Side chains at the interface of a minibinder

The starting design is a 64-residue, three-helix minibinder that lies against a largely helical face of a bacterial DUF2867 domain-containing protein.

Target: MADLPFVDEHVWSVAEPPDVVFARVERYVHAVWVRERRRGIEHLLGTRDPGGFHVAESVPGALLALEGAHRFSRYRLTFLLAADGAGTRVTARTHAAFPGVRGALYRGAVVGTGLHVVVTRRMLRLATVGG

Starting design: SLSLEELKQRFASYGRAYLRARANGDKAAAERALHNLEDVLDAMGFDAEETVEVLAPYLEEHLN

The predicted pose of the binder on its target:
Amino acid sequence: MADLPFVDEHVWSVAEPPDVVFARVERYVHAVWVRERRRGIEHLLGTRDPGGFHVAESVPGALLALEGAHRFSRYRLTFLLAADGAGTRVTARTHAAFPGVRGALYRGAVVGTGLHVVVTRRMLRLATVGG
Amino acid sequence: SLSLEELKQRFASYGRAYLRARANGDKAAAERALHNLEDVLDAMGFDAEETVEVLAPYLEEHLN
């Protein structure tokens, strides 16, 4: 875990207090987790990579860290929340390792092309929208 | 409505625009490209993992 390389981080501002924003991030993560469980049968059919994510660390109102794996990578995604006036500054920080030759090619396809940036930005928008 | 293949093609087109804007230091064009890319992802309706699963193989082919 501690040896996962830093990839990048993205910052998003939300005009709500940290406790409200943390609840929204938790709700988003839970919704994704429920969706992942429903897809468990699809993995048996070979339509999706095995693996999901779990909450590795949670400090209410301040930090939520997820750890998981894709086919060619292992990652840690950390949401850091800090009060910023009446609102919250949310940082999505990504650490990941891409082992082997296939991992290096996968890193090029995801990080080198900007796919990771777009996915992370979309995730931050979706995770901070009120429900 | 656009098919999945048409959405993939649009993603690649806007992705090239994004990379070109970055290389040129054109922040406004880069931001517009990112917005267009997000719009394509919204139209696909995929979550983050689905997005990577569908698009990464396509982009890997681009790098090879």

Nonpolar binder side chains cover the target's T113, L115, V118 and V119, while acidic ones pair with its R35, R39, R121, R122 and R125. Every structure and binding verdict here comes from computation, not from experiment. Each design is compared with its parent, the best design so far.

Binder E38, on helix 2, forms salt bridges with target R121 and R125. Where does E38S belong: stronger binder, weaker binder, or no change?

Result: a weaker binder, by prediction. No reliable pose emerges, plausibly because short, neutral serine cannot balance the arginines. The starting design remains the parent.

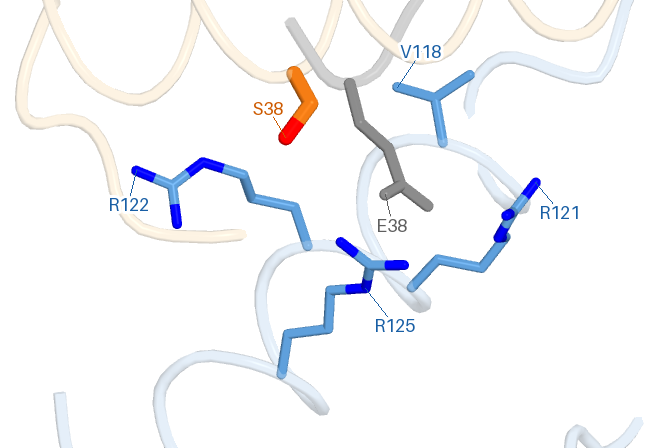
E38S near target R121 and R125, with the old side chain gray, the new one orange and target residues blue. Dashes in these pictures mark polar contacts in a single prediction; the text goes by what most predictions agree on, which may be fewer bonds.

Binder L59, on helix 3, rests against target T113 and L115. Does L59P do anything to binding?

Result: yes, it weakens predicted binding and leaves the pose uncertain. Proline lacks a backbone amide hydrogen and probably disrupts the helix here.

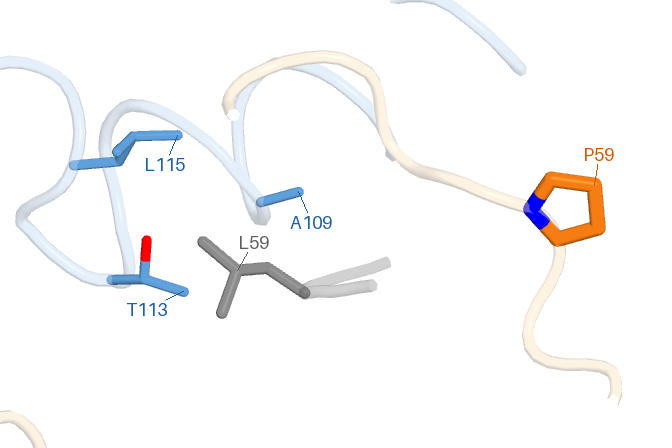
L59P overlaid on the parent's pose, near target T113 and L115.

Binder L34, on helix 2, lies against target R121. If you were ordering L34Y, would you expect better or worse binding?

Result: worse; predicted binding drops. The binder cannot be placed with confidence, perhaps because tyrosine's ring is too bulky.

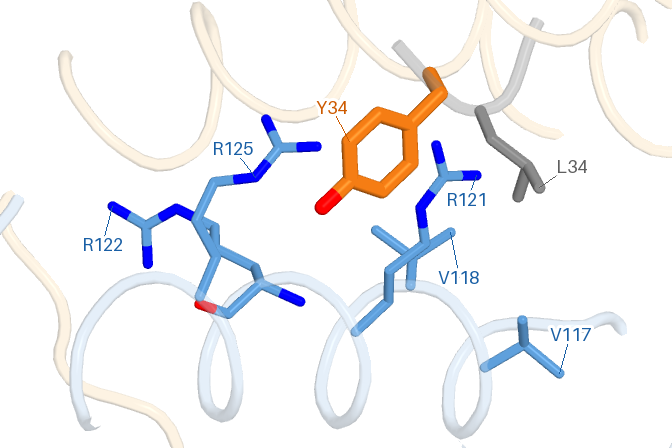
L34Y beside target V117, V118 and R121.

Binder E50, on helix 3, touches target R39 and pairs with its charge. How would you characterise the impact of E50N on the bound state?

Result: the modelled complex is destabilised, with no dependable arrangement. Neutral asparagine cannot keep the salt bridge, which may explain the loss.

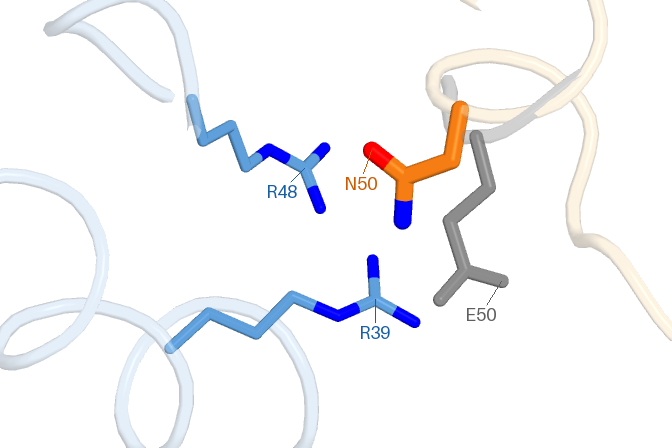
E50N overlaid on the parent's pose, near target R39 and R48.

Binder L41 covers target V118 and R122, binder H35 has no steady partner, and binder E53 grazes target R48 and D49. Might H35Y+L41E+E53N bind more poorly?

Result: yes, poorer binding is expected, and the pose is unresolved. Burying a charge at position 41 is a reasonable suspect, but the replacements are not tested separately.

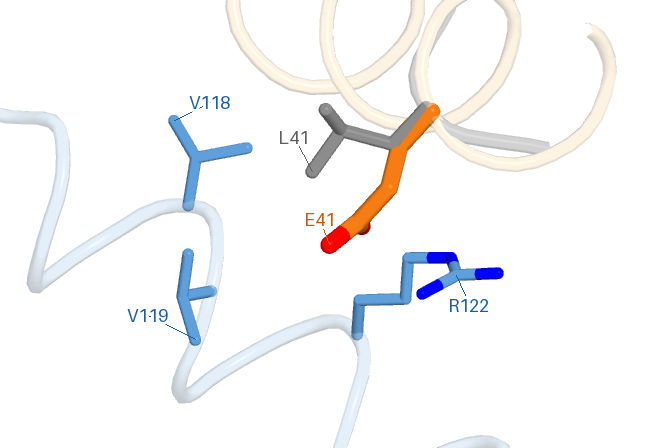
L41E overlaid on the parent's pose, near target V118, V119 and R122.

Binder D42, on helix 2, pairs with target R122 and R125. Is D42E stronger, weaker or unchanged?

Result: predicted to be weaker, without a trustworthy pose. The charge is preserved, so glutamate's extra length may be what fits badly.

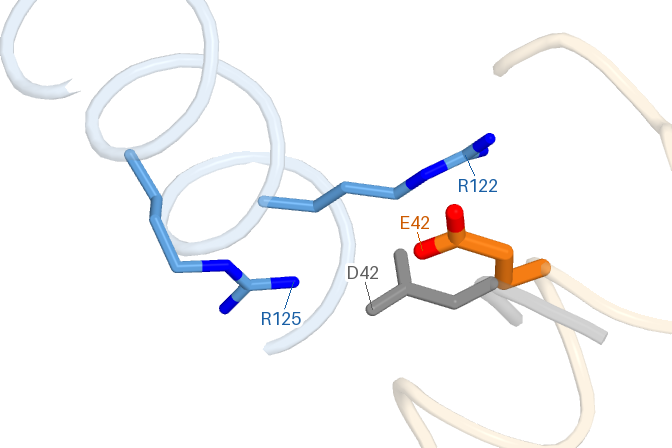
D42E beside target R122 and R125.

Binder E31 pairs with target R121, binder L37 contacts target V118, and the backbone of binder F46 hydrogen-bonds to target R122. Does E31K+L37A+F46E affect binding at all?

Result: yes, computed binding weakens and the placement becomes doubtful. Charge reversal beside an arginine and lost nonpolar bulk could both contribute.

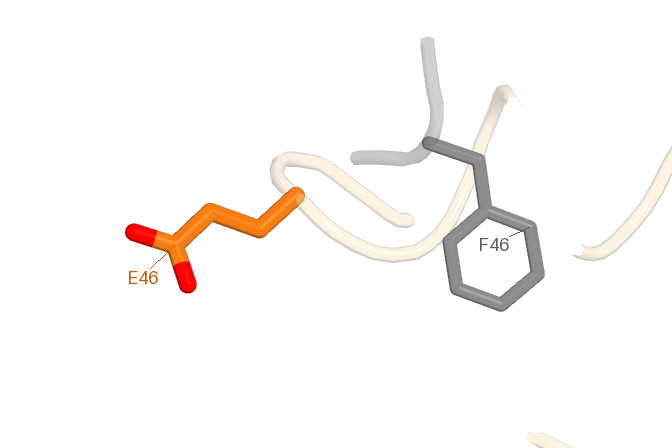
F46E overlaid on the parent's pose, with no target residue close enough to draw.

Binder V52, on helix 3, leans on target Y106. Would ordering V52R get you a better or worse binder?

Result: worse, by prediction, with no convincing pose. A long, charged arginine probably struggles to fit where a compact valine sits.

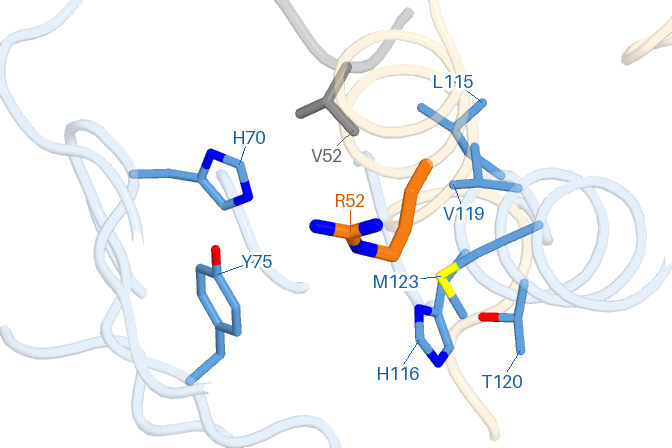
V52R overlaid on the parent's pose, near target H70, L115 and V119.

Binder F11, L34 and E60 touch target L115, R121 and A109, respectively. What does F11I+L34A+E60D do to the bound state?

Result: the computed complex is destabilised and its geometry unclear. All three side chains shrink, suggesting lost packing, though none can be blamed individually.

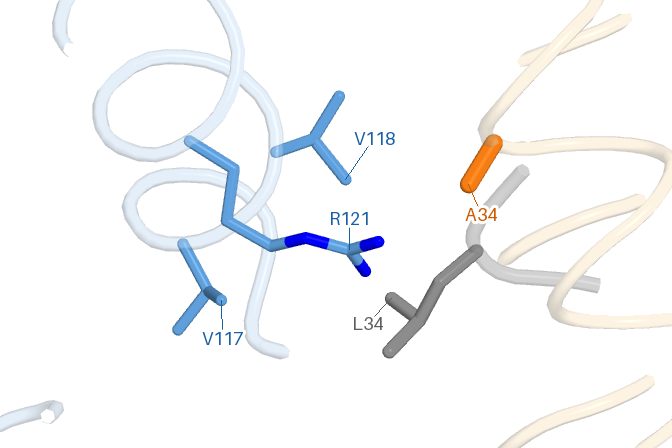
L34A beside target V117, V118 and R121.

Binder A48, at the start of helix 3, only brushes target V119. Might A48P bind more poorly than the starting design?

Result: no; it is predicted to bind far better and becomes the parent. Proline meets target R122, M123 and L126, and binder helix 1 gains contacts, although helix 2 loses some. The ring probably fills a nonpolar gap, and a helix's first turn readily accommodates proline.

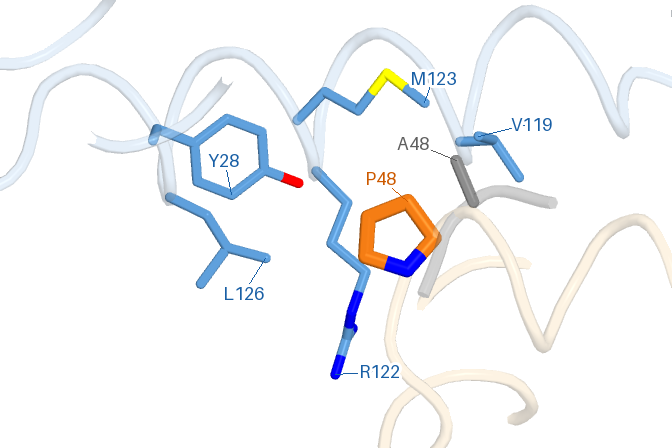
A48P among target V119, R122, M123 and L126.

Binder G15, on helix 1, scarcely reaches target G112 and T113. Which bin takes G15A: stronger, weaker or no change?

Result: no appreciable change in predicted binding, so the parent stays. Alanine settles against target T113, but contacts lost at target R71 may offset the gain.

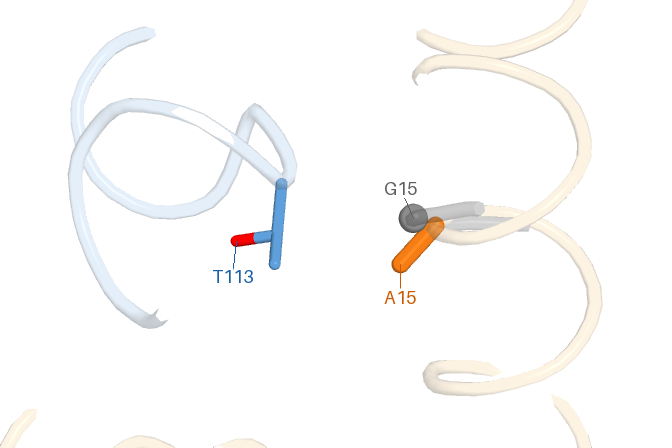
G15A beside target T113.

Binder L19, also on helix 1, sits against target G112 and T113. Does L19I make any difference?

Result: yes, it strengthens predicted binding and is carried forward. Isoleucine keeps both partners, binder Y18 gains target G112, and binder E38 loses its bridge to target R125. The different branching may fit this surface more closely.

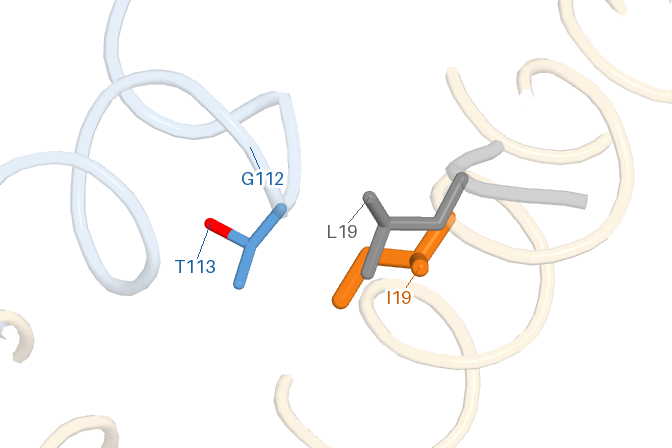
L19I beside target G112 and T113.

Binder F11, on helix 1, now covers target L115 and V118. Before ordering F11S, would you bet on better or worse binding?

Result: far worse; predicted binding drops sharply. Serine makes no steady contact, and binder L37 loses target G114. Removing the ring probably leaves the nonpolar patch poorly covered.

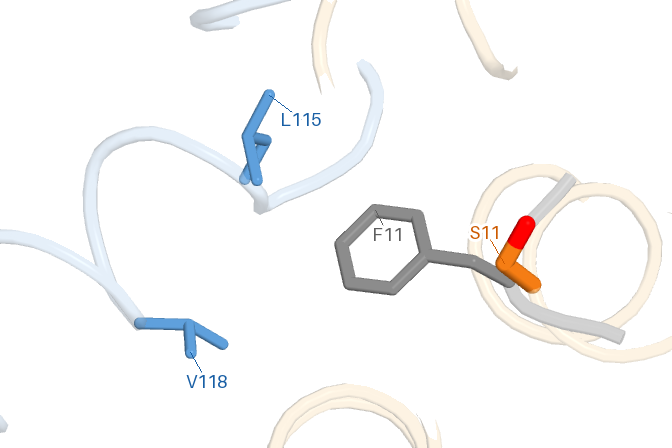
F11S near target L115 and V118.

Binder L37, on helix 2, contacts target G114 and V118. How does L37M affect the bound state?

Result: its modelled stability is essentially unaltered, and the parent stays. Methionine keeps target V118 but not G114, apparently an adequate nonpolar substitute.

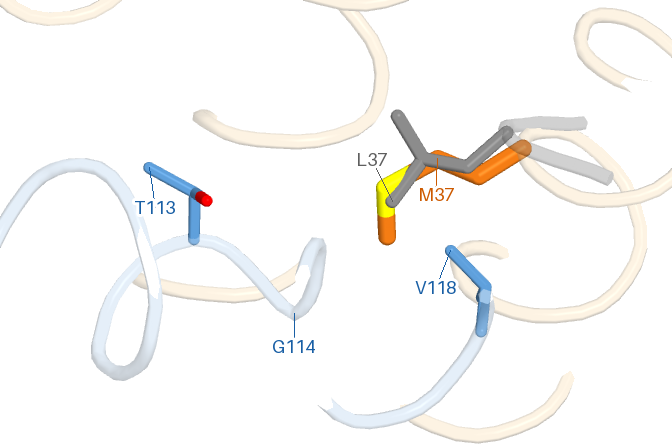
L37M near target G114 and V118.

Binder A56, on helix 3, touches target Y106. Might A56S be expected to bind more poorly?

Result: no; better binding is expected, and this becomes the parent. Serine keeps that contact, while binder E53 gains a hydrogen bond to target H70 and binder L59 loses target L115. The benefit may be indirect.

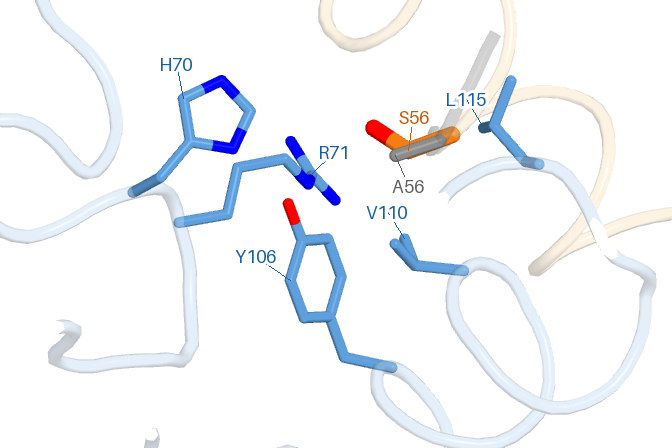
A56S near target H70, R71 and Y106.

Binder L63, at the end of helix 3, rests on target T113. Would you class L63N as stronger, weaker or unchanged?

Result: about unchanged, by prediction, and not kept. Asparagine touches the same threonine, suggesting that leucine is dispensable here.

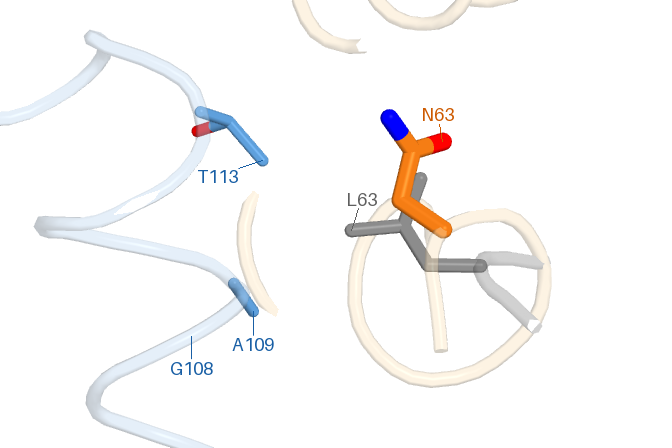
L63N near target A109 and T113.

Binder L37 contacts target G114 and V118, and binder loop residue F46 skims target R122. Binder E49 touches target V32 and the like-charged E36 while bridging to target R35 and R39. Does L37M+F46M+E49P do anything to binding?

Result: yes, predicted binding strengthens, and all three are kept. Binder M37 holds target V118, and the backbone of binder M46 hydrogen-bonds to target R122. Binder P49 retains the packing, gives up the salt bridges and gains a backbone hydrogen bond to target H70. Reduced repulsion and a stiffer helix start may help. L37M alone is neutral on an earlier parent, but no single replacement can take the credit.

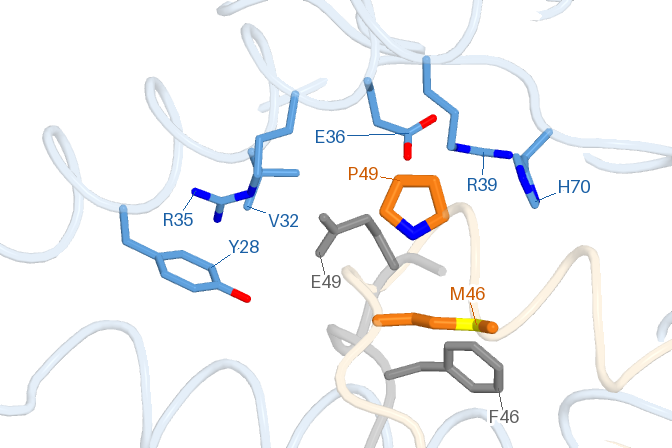
E49P and F46M, with target V32, R35, E36, R39 and H70.

Binder N64, the terminal residue, has no steady target contact. If you ordered N64P, would it bind better or worse?

Result: neither; predicted binding is about the same, and the parent stays. Proline also finds no lasting partner, which probably explains the tie.

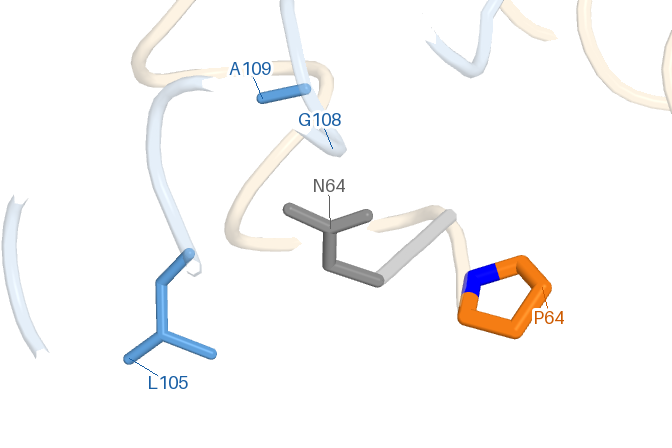
N64P with target L105, G108 and A109.

The best design overall carries L19I+L37M+F46M+A48P+E49P+A56S. Its interface is modelled with confidence, and it is predicted to bind far better than the start.

Final design: SLSLEELKQRFASYGRAYIRARANGDKAAAERALHNMEDVLDAMGMDPPETVEVLSPYLEEHLN

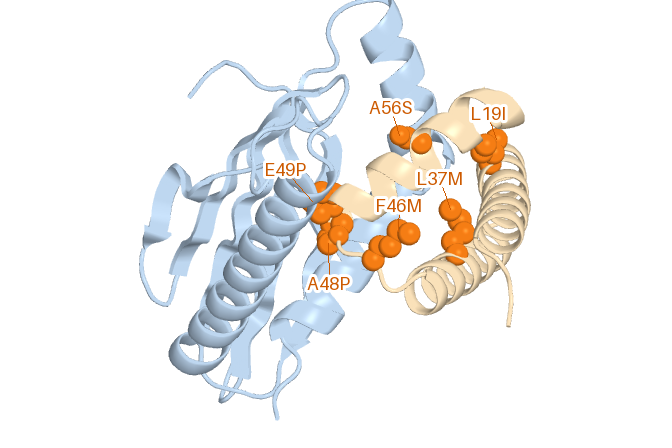
The final complex, with the target pale blue, the binder pale orange and side chains that differ from the start as orange spheres.

What does this target want from a binder? The predictions favour nonpolar cover for target L115, V118, V119 and M123, supplied by binder F11, L34, L41, P48, L55, L59 and either leucine or methionine at 37. Proline at binder position 48 gives the largest gain, and a second at 49 works in combination. Binder I19 suits target T113, and binder S56 offers a small polar group that hydrogen-bonds to target R71 in the final model.

Around that core, the predictions favour acidic binder residues facing the target's arginines, notably glutamate at 38 and 50 and aspartate at 42. They disfavour trading the binder's aromatic ring at 11 for serine, putting tyrosine at 34 or arginine at 52, and placing proline well inside helix 3 at 59.